Nanobody variants against a Paenibacillus DUF1266 domain-containing protein

The starting design was a 121-residue nanobody that sat with all three CDR loops against a largely helical face of its target, a DUF1266 domain-containing protein from Paenibacillus. All structures and outcomes here were predicted by computer, and none was tested in the laboratory.

Target sequence: MNNLLSSSQLWALAAGDILLHANGFTYANEYAPDEGSCSIDDLKDVLLREWWSIVDEESAYSTLNWLTEEGHRIDFNQLRGILRVMTTKQQDLYIASLQDEYKAINARIVQRYDKLLPESGILAWDLGRAATICYFCAEVGYIPREYAWSYLLNNANQIQQSYRSWTEYGLAYIIGRQFWQKELDDSSTSIHLELIQRQLTDTNCPWSFLPWNSKLKN

Starting nanobody: AVQLQASGGGFVQPGGSLRLSCAASGFAVFSSLMGWFRQAPGKEREFVSSISPNIDRTNYADSVKGRFTISRDNSKNTVYLQMNSLRAEDTATYYCAKGDPGVNFRGWKYWGQGTQVTVSS

Predicted starting complex, target first:
């Protein structure tokens, strides 16, 4: 069957492009198909099962709902709220008092990036991954394609309302990754910045030719 | 450098319990794919359990489900395998391993030295 995508569908998949490309994949209709791709069995057994604990329809829905409703942003937003009622000196004292060194690192990440992020914060990290994971769950047959497209378009609408550009979205994704990694400016940050640069400048990449404000149809 | 140090093996009677530890250095366990494997003499290395970095969820081989529990302590950068209701067929060398997040979703790239678990009466 012909797999031509509408501009809305392409936009919704493009929201997942950072995770997709960081793991050596391309969507079959966008780039050199199957370069860096894996078999359906590898997608099921390694990515979905081992990295995401997705093994069936129930765990697929549970994971997608978690990304939509909670994600890692819940902890980010809690720290953000705590730090925002403090002066910089008070923030430094609070962080120094934390006995959990990884929570202290995450508080430093929030402190550094709070004023550089929109109110949506690191939502891009959760919803960007939701786009790619949803697509892969449909590809392996864990969820119906019709459900997957409904989820992807709703996901895309939430992303579009939460950020103002592909650049702002991509940078928020990277900050969310640092928060998840619990490491400020980790070695993969430069790799992800290069991916974003390519996605913005390569005429074959949807980020370069799909306007952020594209009208997203259901 | 990525290093994994497995410990806590020993001799135990059937029905007994052991707790294995995997101390990690050079990376953070809470954002890594971590797992346990085992190899009995003359057999292939087999998957036992893993903990996902993306949603904090666990997986188990059918042969150990309900008896073994994988967990992690982020403050100690350590992964544990609590093994309960041990059986003779659980006798093996147990290895902890770390996945490689930047390579093809395949492969447990980094491995600890094994720790021996022997279950016998």
């Amino acid at each position: 069957m012909n797999n031509l995508l509408s501009s809305s569908q392409l936009w919704a998949l493009a929201a997942g492009d950072i995770l997709l490309h960081a793991n050596g994949f391309t969507y079959a209709n966008e780039y050199a198909p199957d370069e860096g791709s894996c078999s359906i069995d590898d997608l099921k057994d390694v990515l979905l099962r081992e990295w995401w604990s997705i093994v069936d329809e129930e765990s697929a829905y549970s994971t997608l709902n978690w990304l939509t409703e909670e994600g890692h942003r819940i902890d980010f937003n809690q720290l953000r709220g705590i730090l925002r009622v403090m002066t910089t000196k008070q923030q430094d004292l609070y962080i120094a008092s934390l006995q959990d060194e990884y929570k202290a690192i995450n508080a430093r990440i929030v402190q550094r990036y709070d004023k550089l992020l929109p109110e949506s914060g690191i939502l891009a990290w959760d919803l960007g991954r939701a786009a790619t994971i949803c697509y892969f769950c449909a590809e392996v047959g864990y969820i119906p394609r019709e459900y997957a497209w409904s989820y992807l378009l709703n996901n895309a609408n939430q992303i579009q309302q939460s950020y103002r550009s592909w650049t702002e979205y991509g940078l928020a994704y990277i900050i969310g990754r640092q928060f998840w990694q619990k490491e400020l400016d980790d070695s993969s940050t430069s790799i992800h910045l290069e991916l974003i640069q390519r996605q913005l400048t390569d005429t074959n990449c949807p980020w370069s030719f799909l306007p952020w404000n594209s009208k997203l149809k259901n | 450098a990525v290093q994994l140090q497995a410990s806590g093996g020993g001799f135990v009677q059937p029905g007994g319990s052991l707790r294995l530890s995997c101390a990690a250095s050079g990376f953070a366990v809470f954002s890594s794919l971590m797992g346990w494997f085992r190899q009995a003499p003359g057999k292939e290395r087999e998957f036992v359990s893993s903990i996902s970095p993306n949603i904090d969820r666990t997986n188990y081989a059918d042969s150990v489900k309900g008896r073994f529990t994988i967990s992690r302590d982020n403050s100690k950068n350590t992964v544990y395998l609590q093994m309960n209701s041990l059986r003779a067929e659980d006798t093996a060398t147990y290895y902890c391993a770390k996945g490689d997040p930047g390579v093809n979703f395949r492969g447990w790239k980094y491995w600890g030295q094994g720790t021996q678990v022997t279950v016998s009466s």

Residues are numbered sequentially along each chain, not by an antibody scheme. The binder's Leu33, Pro53 and Pro101 gathered around target Trp51, while its Ser52 and Asn54 hydrogen-bonded to that residue's backbone. CDR1 reached target Tyr102 and Trp180 to Lys182. In CDR3, Phe105 lay against target Val46 and Leu47, and Arg106 formed a salt bridge with target Asp42.

The first design changed Ala28 to Pro, Ser52 to Ala and Asn54 to Pro, and the modelled interaction got weaker. It could not be placed reliably on the target. The new side chains cannot make the hydrogen bonds that Ser52 and Asn54 had made to the target's Trp51 backbone, which may have contributed.

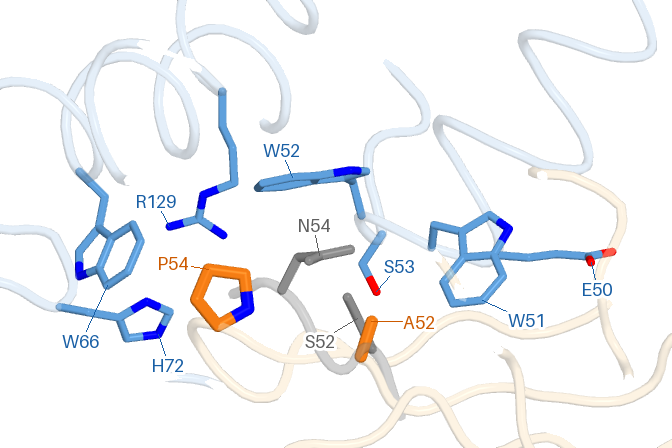
Asn54 to Pro and Ser52 to Ala near target Trp51, Trp52 and Arg129, with old side chains gray, new ones orange and target residues blue. These views use one predicted model apiece and draw its polar contacts as dashes; the text counts only contacts that most of the models share.

Changing Gly99 to Thr weakened the modelled interaction. The glycine had only grazed target Trp51, and the variant had no dependable pose. CDR3 may need glycine's small size or backbone freedom here.

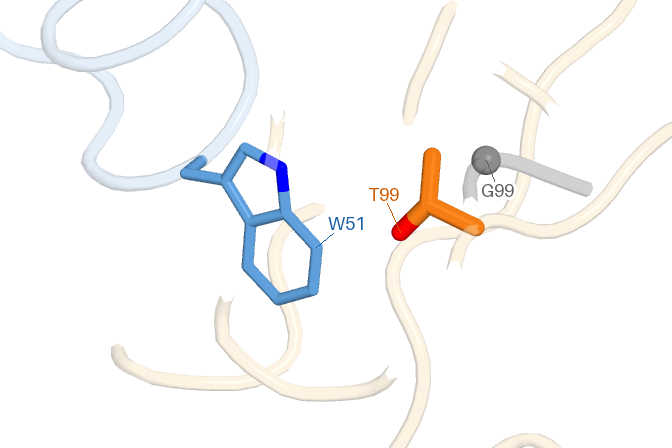
Gly99 to Thr beside target Trp51.

Phe30 to Leu, Asn54 to Leu and Phe105 to Val together gave a weaker modelled interaction, with the placement uncertain. Leucine cannot repeat Asn54's hydrogen bond to target Arg129, and valine offers less surface than Phe105 had laid against target Phe25, Val46 and Leu47. The three effects could not be separated.

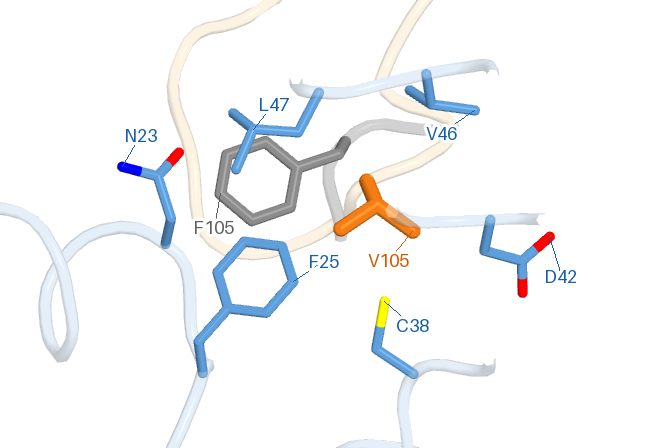
Phe105 to Val near target Asn23, Phe25, Val46 and Leu47.

With Asn54 to Pro and Trp108 to Tyr, the modelled interaction was weaker and no trustworthy pose emerged. Trp108 had rested on target Glu50 and hydrogen-bonded to it, so the pair may have disturbed polar contacts in two loops at once.

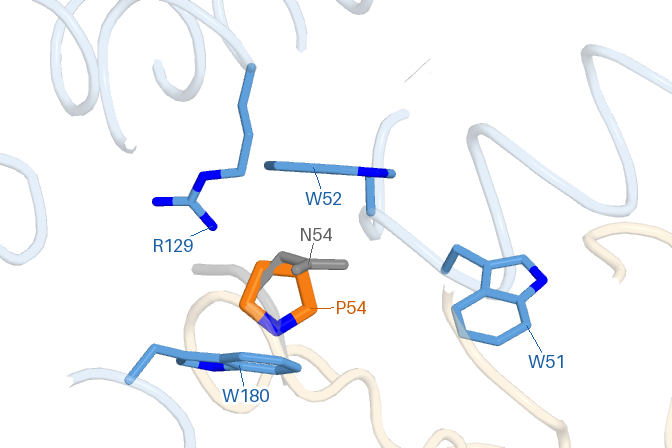
Asn54 to Pro among target Trp51, Trp52, Arg129 and Trp180.

Pairing Asn54 to Thr with Arg57 to Ser weakened the modelled interaction and left the pose unresolved. Arg57 had lain along target Ser53 and hydrogen-bonded to target Ser62 and Thr63, a span that serine is probably too short to cover.

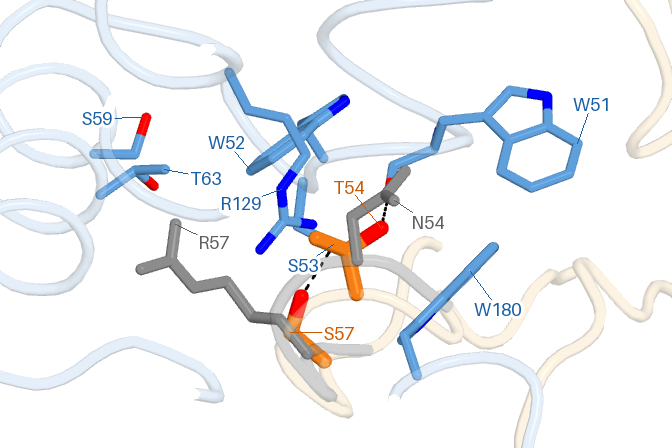
Asn54 to Thr and Arg57 to Ser near target Trp52, Ser53, Thr63 and Arg129.

Asp100 to Tyr made the modelled interaction weaker. The aspartate had hardly met target Trp51 and the variant had no reliable placement, so the contacts did not explain the result.

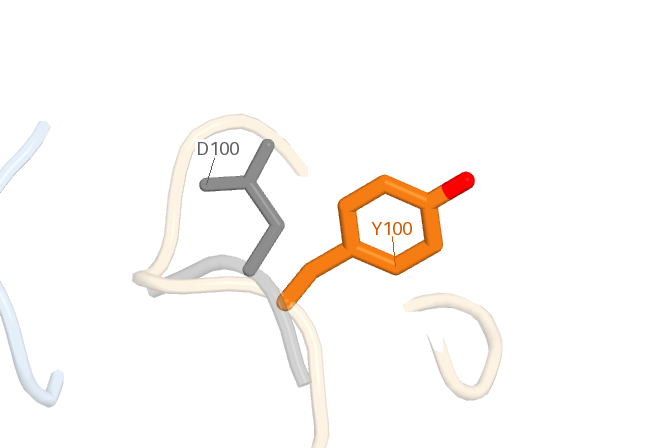
Asp100 to Tyr, with no target residue close enough to be drawn.

Phe30 to Glu with Thr58 to Asn made the modelled interaction much stronger. Phe30 had leaned on target Tyr102 and Lys182. Glutamate stayed against the lysine and added a salt bridge to it, while position 58 only brushed target Ser53 before and after. Elsewhere, the backbone of binder Phe27 gained a hydrogen bond to target Tyr102. The charge pairing is the likelier cause, though neither edit was tried alone. This design became the parent sequence.

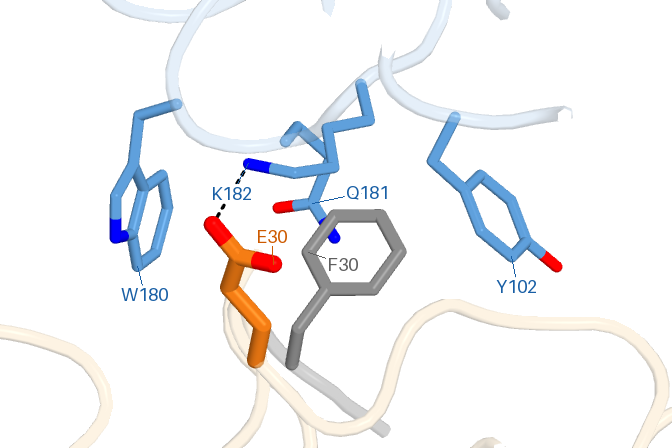
Phe30 to Glu beside target Tyr102 and Lys182.

On that parent sequence, Gly99 to Phe gave a much weaker modelled interaction. The ring reached target Val46 and Trp51, but binder Trp108 no longer rested on target Glu50, and binder Ser31 lost a hydrogen bond to the target's Trp180 backbone. As with threonine, a side chain here may have unsettled the surrounding loop.

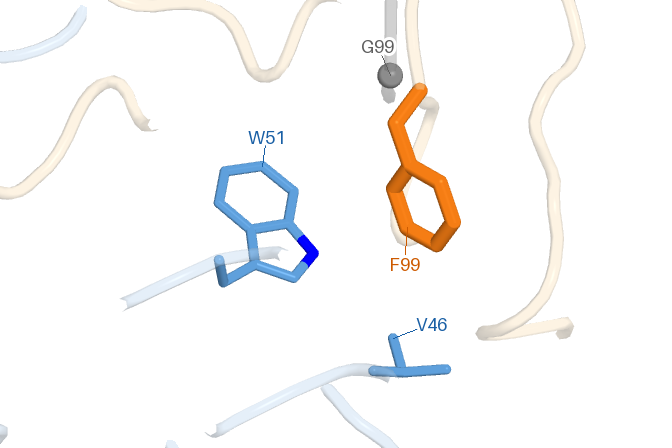
Gly99 to Phe beside target Val46 and Trp51.

Combining Ile55 to Thr, Gly99 to Val and Asp100 to Met greatly weakened the modelled interaction, and the pose was uncertain. Threonine offers less hydrophobic surface than Ile55 had presented to target Thr63 and Trp66, but the other two edits fell at positions already sensitive to change.

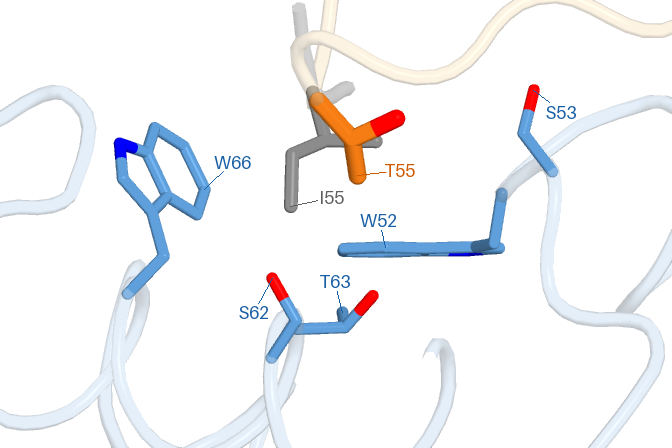
Ile55 to Thr near target Thr63 and Trp66, with the variant laid onto the earlier design's pose.

Asn54 to Thr, this time alone, left the modelled interaction much weaker. Threonine kept the hydrogen bond to the target's Trp51 backbone and the contact with its Trp52, but lost the bond to target Arg129. Giving up that bond with nothing in return at this position probably outweighed new CDR3 contacts with target Asn23 and Leu47.

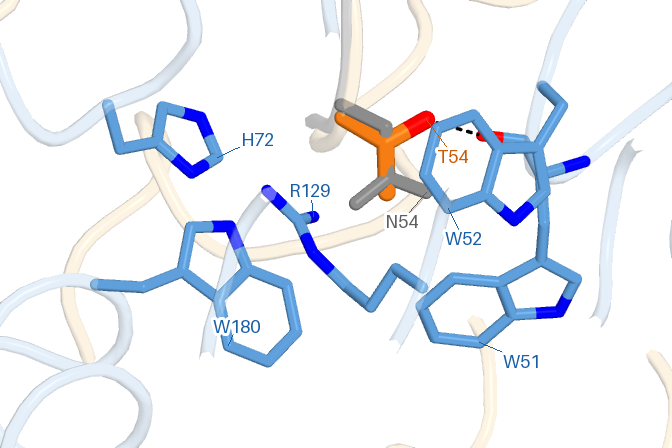
Asn54 to Thr near target Trp51, Trp52 and Arg129.

The next design carried Asn54 to Tyr, Asn58 to Ser and Pro101 to Ser, and the modelled interaction got stronger. Tyr54 also gave up the bond to target Arg129, but its ring settled among target Trp51, Trp52 and Trp180, and its backbone hydrogen-bonded to target His72. Position 58 stayed peripheral, and Ser101 lost the proline's packing against target Trp51 and Trp180. Aromatic packing at 54 is a plausible source of the gain, although no design isolated it. All three edits entered the parent sequence.

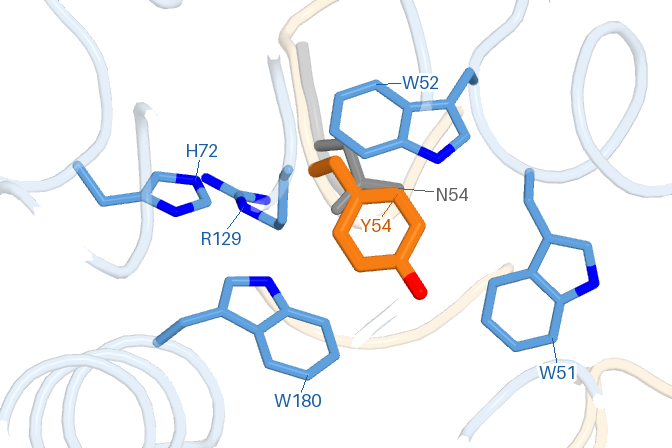
Asn54 to Tyr among target Trp51, Trp52, His72 and Trp180.

Ser52 to Thr, Val103 to Leu and Asn104 to Val produced a much weaker modelled interaction, without a dependable pose. An extra methyl group at 52 might crowd the hydrogen bond to the target's Trp51 backbone, or leucine might fit poorly where Val103 had met target Ala22 and Ile191.

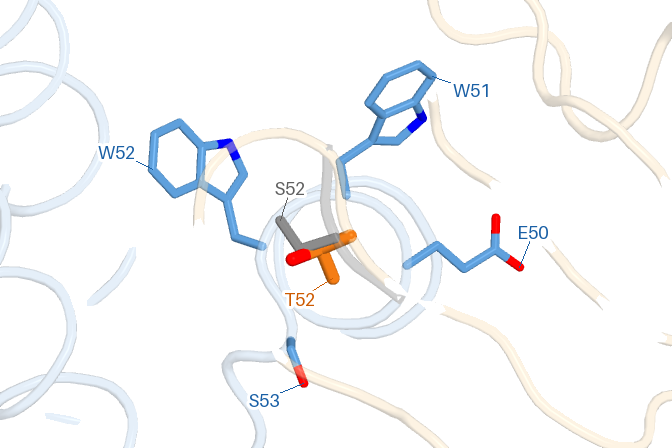
Ser52 to Thr beside target Glu50, Trp51, Trp52 and Ser53.

With Gly102 to Asp, the modelled interaction became much stronger. Glycine had scarcely reached target Arg177, whereas aspartate formed a salt bridge with it and lay against target Trp180. This single edit accounted for the gain, most likely by giving the arginine an oppositely charged partner, and it was kept in the parent sequence.

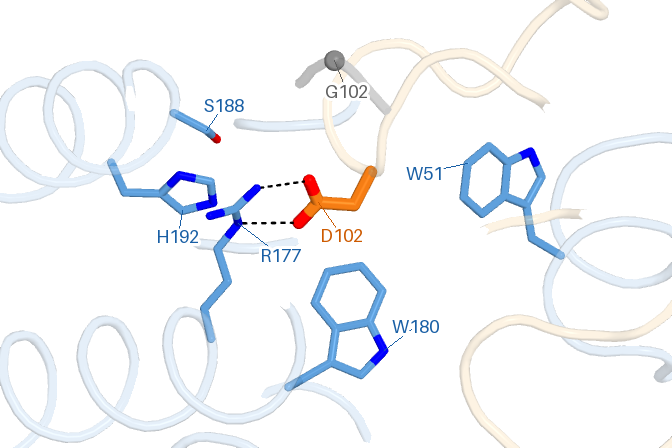
Gly102 to Asp near target Arg177 and Trp180, with the old binder laid onto the new pose.

Ala28 to Leu left the modelled interaction essentially unchanged. Leucine kept the contact with target Tyr102 and added one with target Lys182. Binder Phe27 and Ser31 lost hydrogen bonds while others appeared elsewhere, so gains and losses may have cancelled. The parent sequence kept alanine.

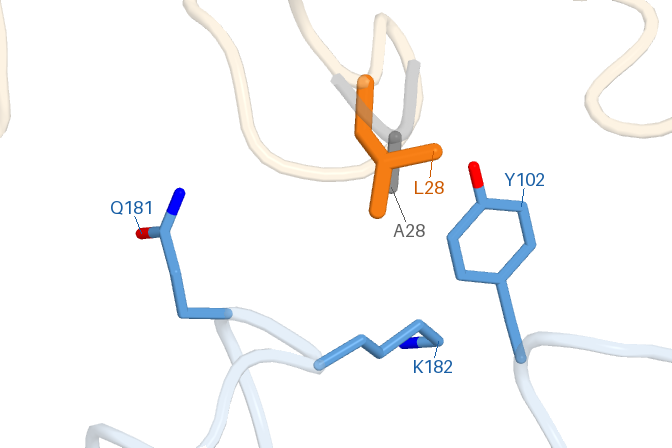
Ala28 to Leu near target Tyr102, Gln181 and Lys182.

Changing Ser52 to Ala, Tyr54 to Ala and Asp100 to Pro sharply weakened the modelled interaction. Both alanines still touched target Trp52, and Pro100 met target Trp51. However, the serine's hydrogen bond was gone, as was the packing of binder positions 53 and 54 against target Trp180. Small side chains probably left the tryptophan cluster poorly covered.

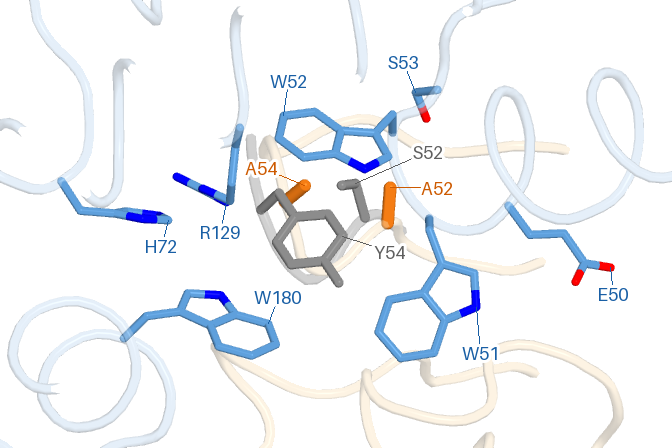
Tyr54 to Ala and Ser52 to Ala near target Trp51, Trp52 and Trp180.

After Tyr54 to Phe, Ser101 to Pro and Asp102 to Gly, the modelled interaction was much weaker. Phenylalanine made the same contacts as tyrosine, and proline returned to target Trp51. The salt bridge to target Arg177 vanished with Asp102, and the one from binder Glu30 to target Lys182 was also lost. Given the earlier single edit at 102, removing the aspartate is the likeliest cause.

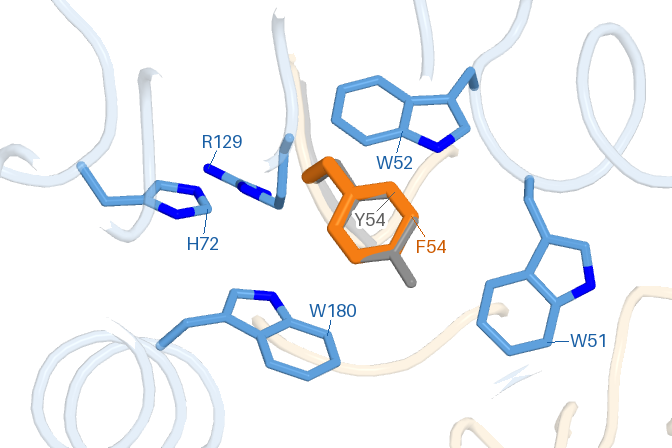
Tyr54 to Phe among target Trp51, Trp52, His72 and Trp180.

Arg57 to Asn, Val103 to Phe and Phe105 to Tyr greatly weakened the modelled interaction. Asn57 still touched target Ser53 but made none of the arginine's hydrogen bonds, and Phe103 rested on target Ala22. Tyr105 lay against target Asn23 and Cys38, having left Val46, Leu47 and Trp51, perhaps because a hydroxyl suits that hydrophobic patch poorly. Either loss could have mattered.

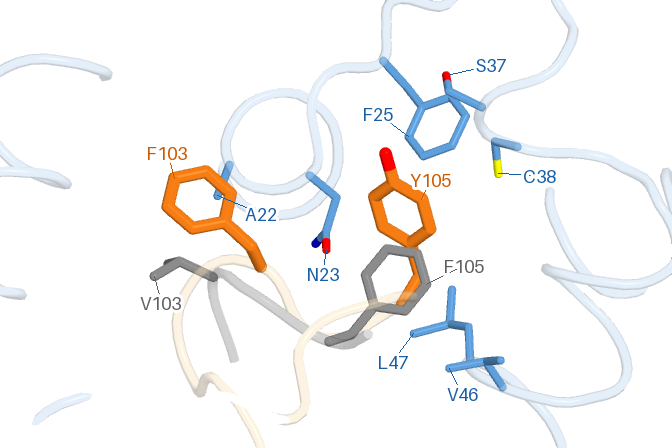
Phe105 to Tyr and Val103 to Phe near target Ala22, Asn23, Cys38 and Val46.

Ala28 to Phe, Leu33 to Ile and Phe105 to Asp gave a much weaker modelled interaction, and the binder could not be placed with confidence. Burying a charge against target Val46, Leu47 and Trp51 would be costly, though reshaping Leu33, which had touched target Glu50 and Trp51, or enlarging Ala28 may also have contributed.

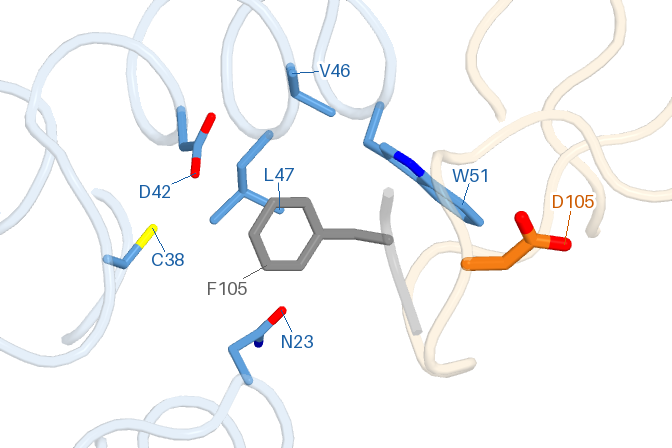
Phe105 to Asp near target Val46, Leu47 and Trp51, with the variant laid onto the earlier design's pose.

The best design overall was the one that introduced Gly102 to Asp. Relative to the start, it also carried Phe30 to Glu, Asn54 to Tyr, Thr58 to Ser and Pro101 to Ser. Its modelled interaction was much stronger than the starting design's, and its interface was predicted with confidence.

Final nanobody: AVQLQASGGGFVQPGGSLRLSCAASGFAVESSLMGWFRQAPGKEREFVSSISPYIDRSNYADSVKGRFTISRDNSKNTVYLQMNSLRAEDTATYYCAKGDSDVNFRGWKYWGQGTQVTVSS

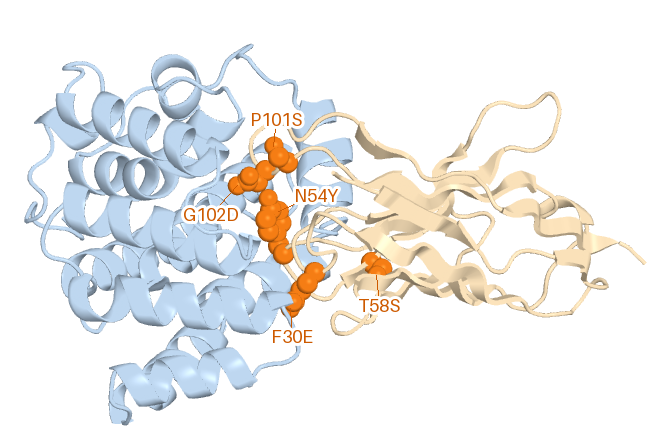
The whole final complex, with the target pale blue, the binder pale orange and the side chains that differ from the start as orange spheres.

Taken together, the predictions favored a binder that covered the target's Trp51, Trp52 and Trp180 and paired acidic side chains with the basic residues nearby. The clearest case was binder Asp102 facing target Arg177, followed by Glu30 facing target Lys182. Combined edits pointed, less firmly, to an aromatic ring at binder position 54, a small hydrogen-bonding serine at 52, a long arginine at 57 reaching target Ser62 and Thr63, and a nonpolar phenylalanine at 105 over target Val46 and Leu47. The predictions went against replacing binder Gly99 or Asp100, despite their slight contact with the target, and against designs with threonine, alanine, leucine or proline at 54, shorter side chains at 57, or smaller or more polar ones at 105.